User: The target is a DUF2283 domain-containing protein from Gloeocapsopsis, possibly just one domain of it, and the binder is a nanobody.

Target sequence: MKFTYDKATDDAYIKFSPKSVVDSIEIEEDIVFDLDENDEVIGVEILSLKNKTPEQLRNIYRYSEYPIKNEDIQELKDIFSCFIPCGV

Starting nanobody: QVQLQESGGGLVQAGGSLRLSCAASGRTSSTEAMGWFRKAPGKEREFVAAIRLKYGRTYYADSVKGRFAFSRDNAKNTVYLQMNSLKPEDTAVYYCVARVSDDRLYGDEELYDYWGQGTQVTVSS

What is the site like?

Model: It consists of strands and loops rich in acidic residues, including the target's Asp6, Asp11, Glu26, Asp34 and Glu45, alongside hydrophobic Val21, Val32 and Leu47. The nanobody, numbered sequentially along its chain, meets it mainly through CDR2 and CDR3. All structures and binding outcomes here are computational estimates, and none has been measured.

User: The first candidate changes Tyr106 to Phe in CDR3, where the backbone hydrogen-bonds to target Asp6. What happens?

Model: Predicted affinity is essentially unchanged, so Tyr stays. The backbone bond survives, as it needs no side-chain hydroxyl.

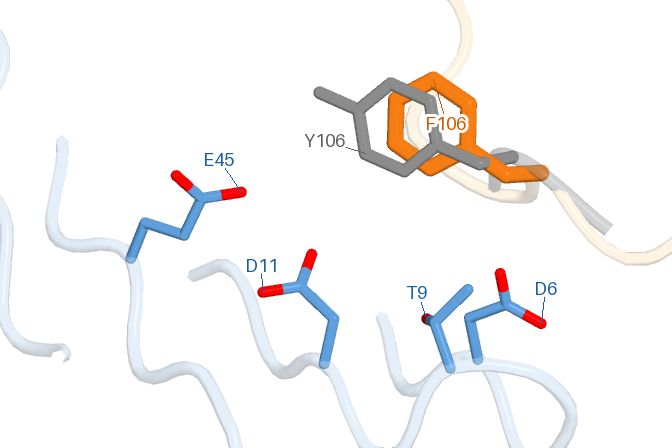
Tyr106 to Phe near target Asp6, with the old side chain gray, the new one orange and target residues blue. These views use one predicted model apiece and draw its polar contacts as dashes; the text goes by what most predictions agree on, which may be fewer bonds.

User: What about Arg104 to Gly, Leu105 to Ile and Tyr106 to Met together? Arg104 pairs with target Asp34 and Glu45 and touches Tyr13, while Leu105 rests on target Thr4 and Asp6.

Model: Predicted affinity decreases sharply, and no reliable pose emerges. Losing the arginine's salt bridges may matter, but these replacements cannot be separated.

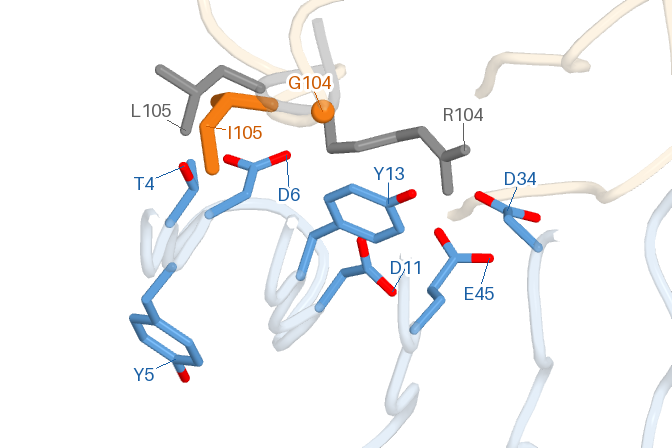
Arg104 to Gly and Leu105 to Ile near target Thr4, Asp6, Asp34 and Glu45.

User: In CDR2, Tyr59 hydrogen-bonds to target Glu45 and lies against Thr9, Asp11 and Leu47. How does Tyr59 to Asn fare?

Model: There is a large decrease in predicted affinity, with the docking uncertain. Asn is probably too short to supply those contacts.

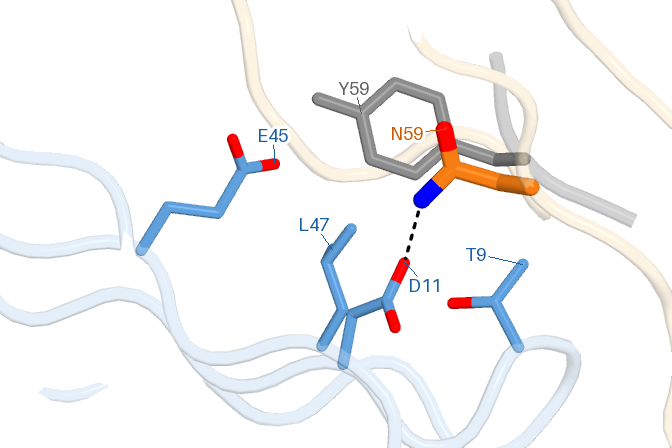
Tyr59 to Asn near target Thr9, Asp11, Glu45 and Leu47.

User: And Arg57 to Tyr, Thr58 to Trp and Arg104 to Tyr? In CDR2, Arg57 pairs with target Glu26, Asp30 and Glu45, and Thr58 grazes target Leu47.

Model: Predicted affinity decreases steeply, leaving no dependable model. Removing positive charges facing an acidic surface is a plausible cause, though the bulky Trp could contribute.

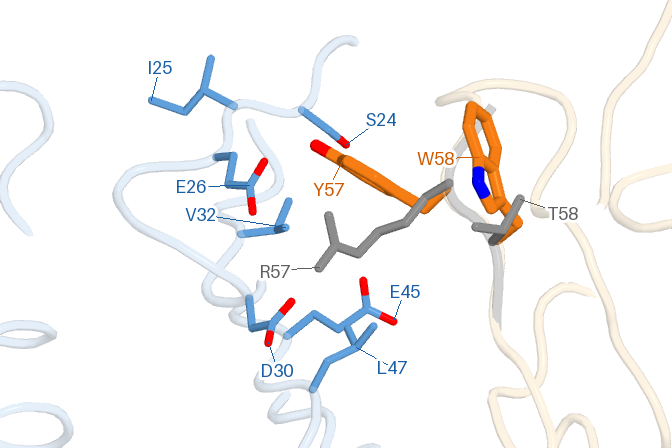
Arg57 to Tyr and Thr58 to Trp near target Glu26, Asp30, Glu45 and Leu47.

User: Suppose Leu105 to Ile comes alone, at the contact with target Thr4 and Asp6?

Model: Predicted affinity increases, making this the best design so far. Ile touches only Asp6, so the contacts do not explain the gain.

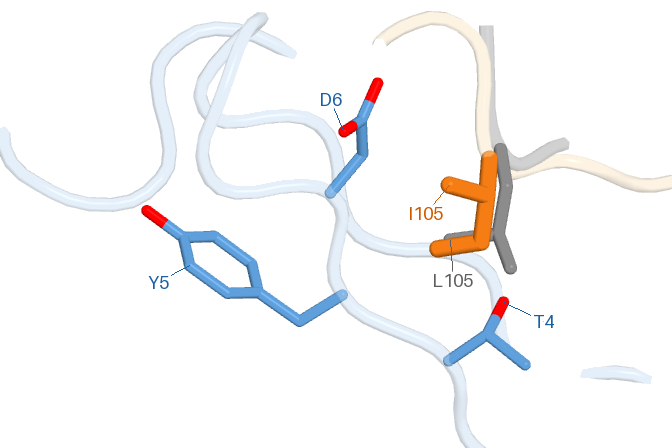
Leu105 to Ile near target Thr4, Tyr5 and Asp6.

User: In that design, CDR2's Tyr55 hydrogen-bonds to the target backbone from Val21 to Asp23. What does Tyr55 to Phe do?

Model: It increases predicted affinity, and Phe joins Ile105 in the best design so far. The hydrogen bonds go, but the ring lies along target Val21, Val22, Asp23 and Ser24. Broader packing apparently outweighs the hydroxyl.

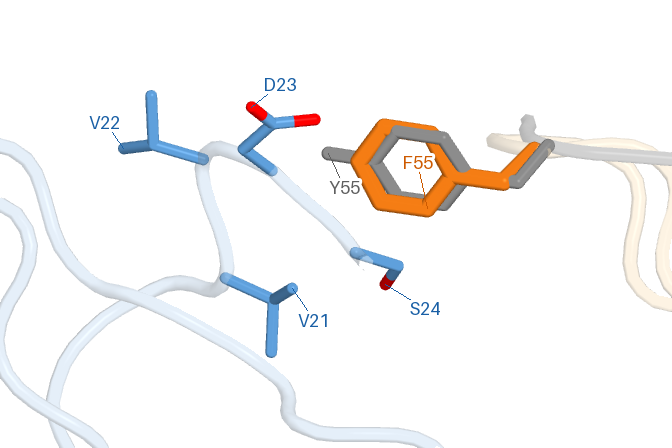
Tyr55 to Phe beside target Val21 through Ser24.

User: Next come Ile105 to His, Gly107 to Arg and Asp108 to Ser, all in CDR3. Ile105 touches target Asp6, Gly107's backbone bonds to it, and Asp108 has no lasting contact.

Model: Predicted affinity increases, and all three carry into the best design so far. The pose shifts. His105 hydrogen-bonds to target Thr4 and nestles against Tyr5, Ala12 and Tyr13. Arg107 forms a salt bridge with target Asp11 and a hydrogen bond with Ser48, while Ser108 bonds to target Asp6.

Elsewhere, binder Arg52 and framework Lys65 gain salt bridges to target Asp34 and Asp30, respectively, while framework Phe47 loses its packing. A more positive loop plausibly suits this acidic site, but no single replacement can take the credit.

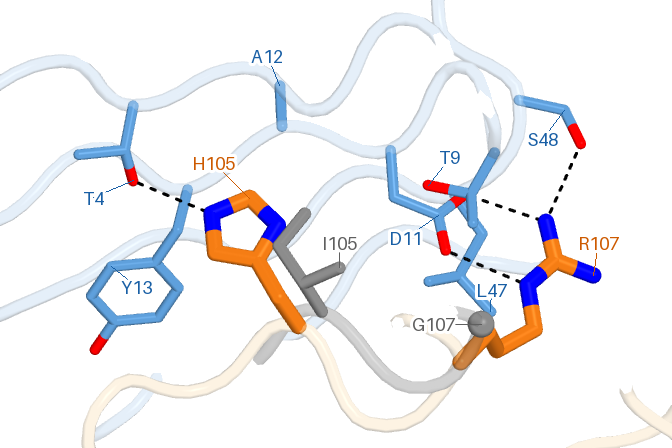
Ile105 to His and Gly107 to Arg near target Thr4, Asp11, Tyr13 and Ser48.

User: Ser29 in CDR1 makes no stable target contact. Does Ser29 to Asp matter?

Model: Predicted affinity holds steady, and Ser stays. Asp makes no stable contact either, so its charge is probably too distant to count.

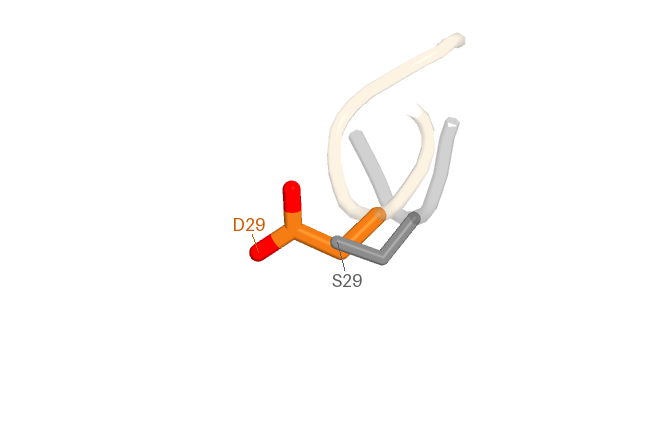
Ser29 to Asp, with no target residue close enough to draw.

User: Tyr106 now only brushes target Glu45. What about Tyr106 to Gln?

Model: Predicted affinity decreases greatly. Gln brushes Glu45 too, and binder Arg104 ends up near target Lys15, a like charge. Position 106's own contacts do not explain so large a loss.

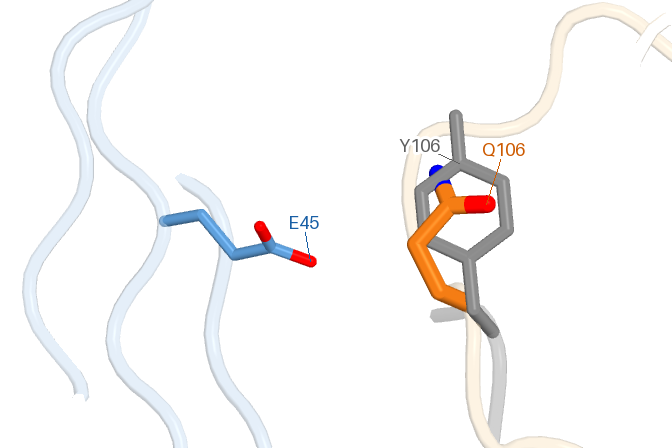
Tyr106 to Gln near target Glu45.

User: Consider Arg57 to Gly, Tyr59 to Phe and Glu110 to Gly. Arg57 pairs with target Glu26 and Glu45, Tyr59 bonds to Glu45, and CDR3's Glu110 sits near the like-charged target Asp6.

Model: A major decrease in predicted affinity follows, without a trustworthy pose. Any relief of repulsion seems outweighed by the lost bonds to the target's glutamates.

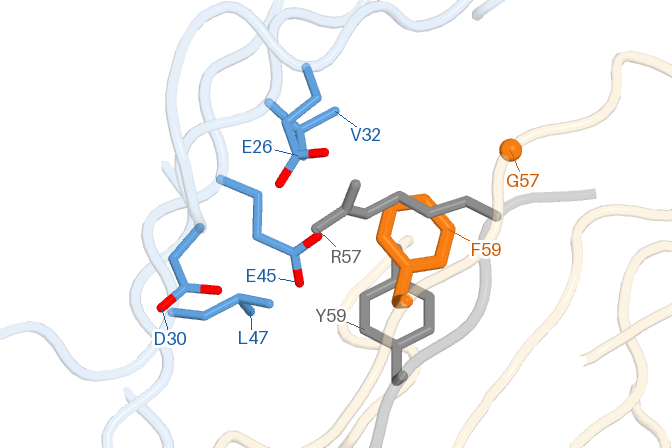
Arg57 to Gly and Tyr59 to Phe near target Glu26, Glu45 and Leu47.

User: How about Tyr106 to Leu, at that faint contact with target Glu45?

Model: Predicted affinity decreases substantially. Leu has no consistent target contact, though binder His105 picks up target Asp6. Since Phe was tolerated earlier, an aromatic ring here may support the loop's shape.

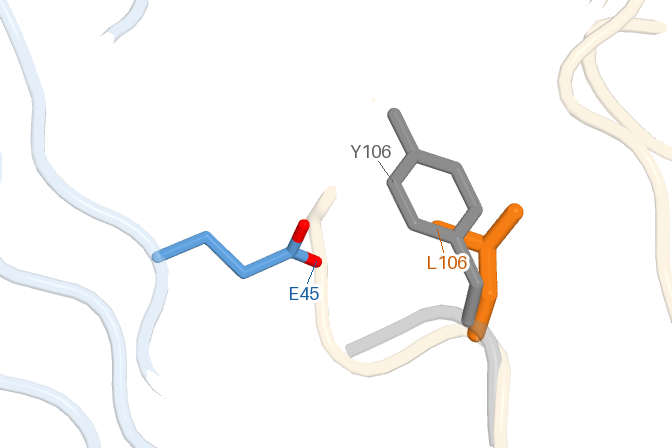
Tyr106 to Leu near target Glu45.

User: What if Tyr59 to Phe comes alone? The tyrosine bonds to target Glu45 and leans on Leu47.

Model: Even that decreases predicted affinity sharply and leaves the pose unresolved. Only the hydroxyl is removed, which suggests its bond to Glu45 is central.

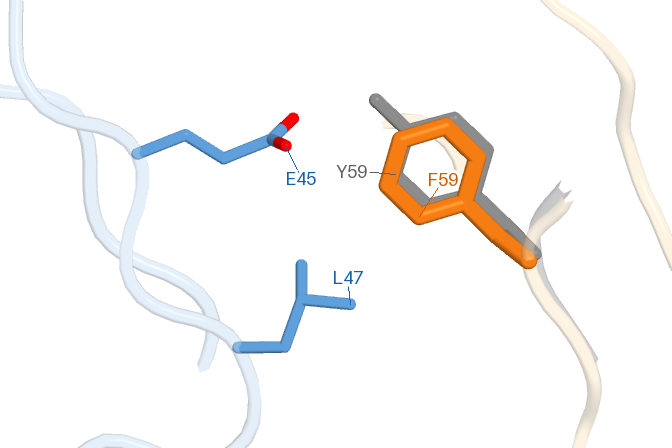
Tyr59 to Phe near target Glu45 and Leu47.

User: And Tyr59 to Val, facing the same target residues?

Model: Again predicted affinity decreases steeply, with no credible placement. Val offers neither the hydroxyl nor the ring's reach.

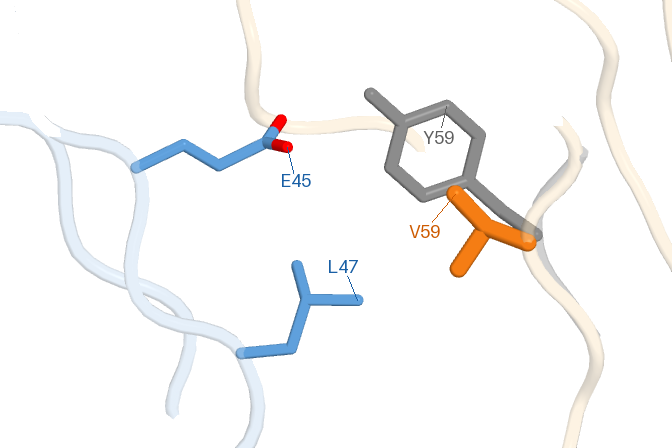
Tyr59 to Val near target Glu45 and Leu47.

User: Another candidate combines Arg52 to Trp in CDR2, Phe55 to Thr and Arg107 to Tyr. The arginines pair with target Asp34 and Asp11, and Phe55 covers target Val21 through Ser24.

Model: The decrease in predicted affinity is large, and the complex is poorly defined. Lost salt bridges and a smaller packing surface could each contribute.

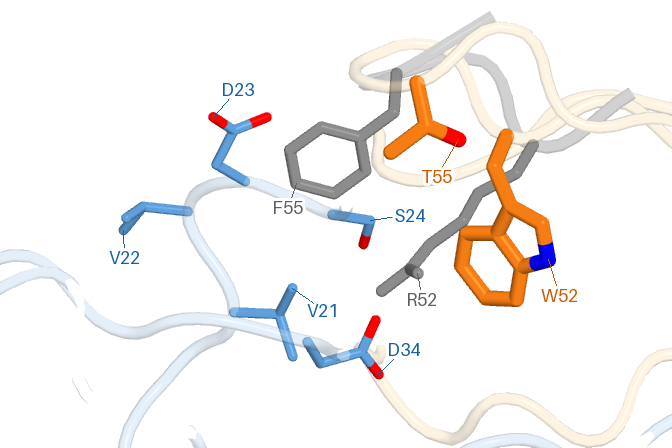
Arg52 to Trp and Phe55 to Thr near target Asp34 and Val21 through Ser24.

User: What does Tyr59 to Arg do where the tyrosine meets target Glu45 and Leu47?

Model: It greatly decreases predicted affinity and yields no convincing pose. Arg could pair with a glutamate in principle, but the position seems to need a hydroxyl held in place by a rigid ring.

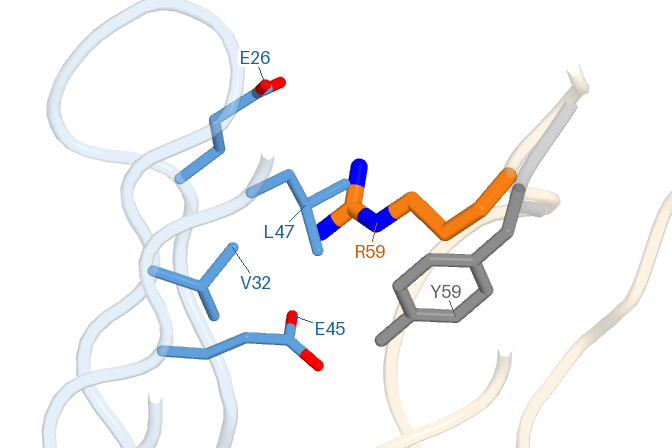
Tyr59 to Arg near target Glu26, Val32, Glu45 and Leu47.

User: Now take Phe55 to Ile, Arg57 to Lys and Glu110 to Gly. These residues respectively meet target Val21 through Ser24; Glu26, Val32 and Glu45; and Asp6.

Model: Predicted affinity stays about level, so the best design so far stands. Ile55 still covers target Val21 through Asp23. Lys57 touches target Val32 but lacks the salt bridges, and binder Arg104 nears target Lys15. Gly110 removes the repulsion with Asp6, perhaps offsetting those losses.

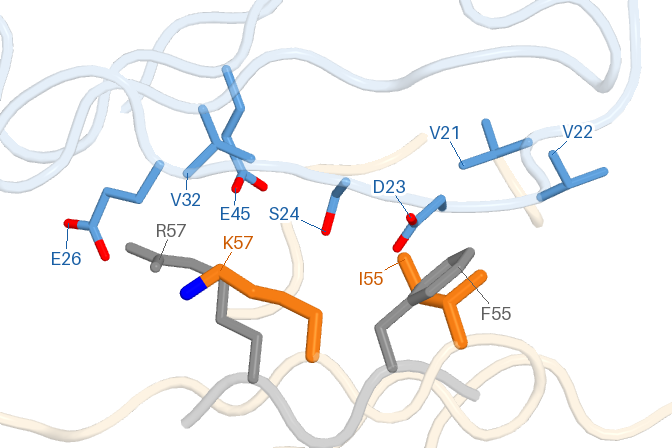
Phe55 to Ile and Arg57 to Lys near target Val21, Asp23, Glu26 and Val32.

User: What of Lys54 to Gly in CDR2, Phe55 to Asn and Arg107 to Gln? Lys54 bonds to target Val21's backbone, Phe55 lies alongside, and Arg107 holds target Asp11 and Ser48.

Model: Predicted affinity decreases heavily, and the binding mode is unclear. Losing positive charge and hydrophobic packing together is the likely reason.

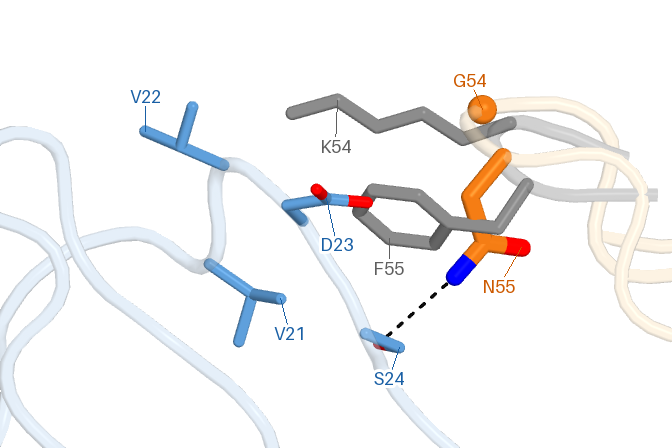
Lys54 to Gly and Phe55 to Asn near target Val21 through Ser24.

User: And Arg104 to Tyr, His105 to Lys and Arg107 to Gly? Arg104 engages target Tyr13 and Asp34, His105 contacts target Thr4, Tyr5, Ala12 and Tyr13, and Arg107 pairs with target Asp11.

Model: There is a steep decrease in predicted affinity. The pose shifts, with Tyr104 resting on target Tyr13, Lys105 on target Thr4 and Asp6, and Gly107's backbone bonding to Asp6. Some starting contacts return, but the salt bridges of binder Arg104, Arg107 and Lys65 and the Ser108 hydrogen bond disappear, which probably accounts for the loss.

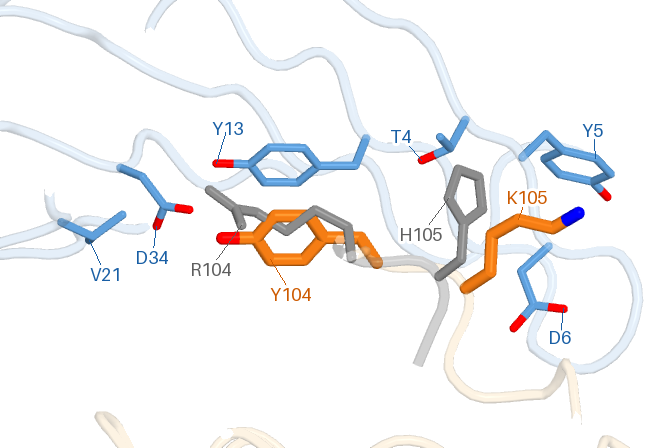
Arg104 to Tyr and His105 to Lys near target Thr4, Asp6, Tyr13 and Asp34.

User: Which design is best overall?

Model: It carries Tyr55 to Phe, Leu105 to His, Gly107 to Arg and Asp108 to Ser. Its predicted affinity is far above the starting design's, and its interface is modelled with confidence.

Final sequence: QVQLQESGGGLVQAGGSLRLSCAASGRTSSTEAMGWFRKAPGKEREFVAAIRLKFGRTYYADSVKGRFAFSRDNAKNTVYLQMNSLKPEDTAVYYCVARVSDDRHYRSEELYDYWGQGTQVTVSS

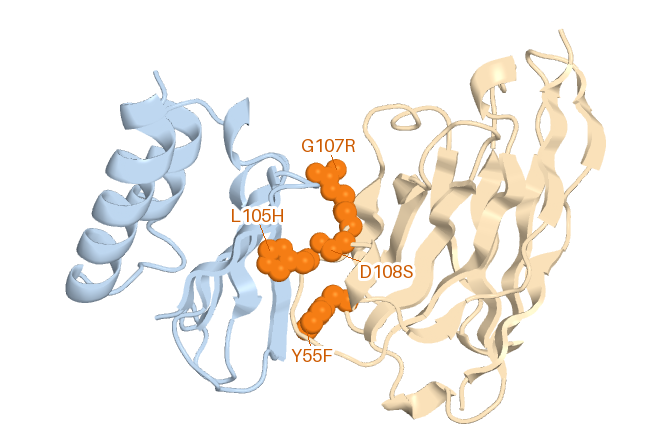
The final complex, with the target pale blue, the binder pale orange and side chains that differ from the start as orange spheres.

User: What does this target want from a binder?

Model: The predictions favor Tyr59 most clearly, with its hydroxyl on target Glu45 and its ring against Leu47. They also favor a hydrophobic side chain such as Phe55 over target Val21 through Ser24, and an aromatic at 106, despite its scant contact.

Around these, they favor positive charges facing the target's acids: binder Arg52 and Arg104 at Asp34, Arg57 at Glu26 and Glu45, Lys65 at Asp30, and Arg107 at Asp11. His105 and Ser108 add hydrogen bonds to target Thr4 and Asp6. This evidence comes from contacts and combined replacements, so individual contributions remain uncertain.

The predictions argue against Asn, Phe, Val or Arg at 59, Gln or Leu at 106, and stripping positive charge from the contacting loops.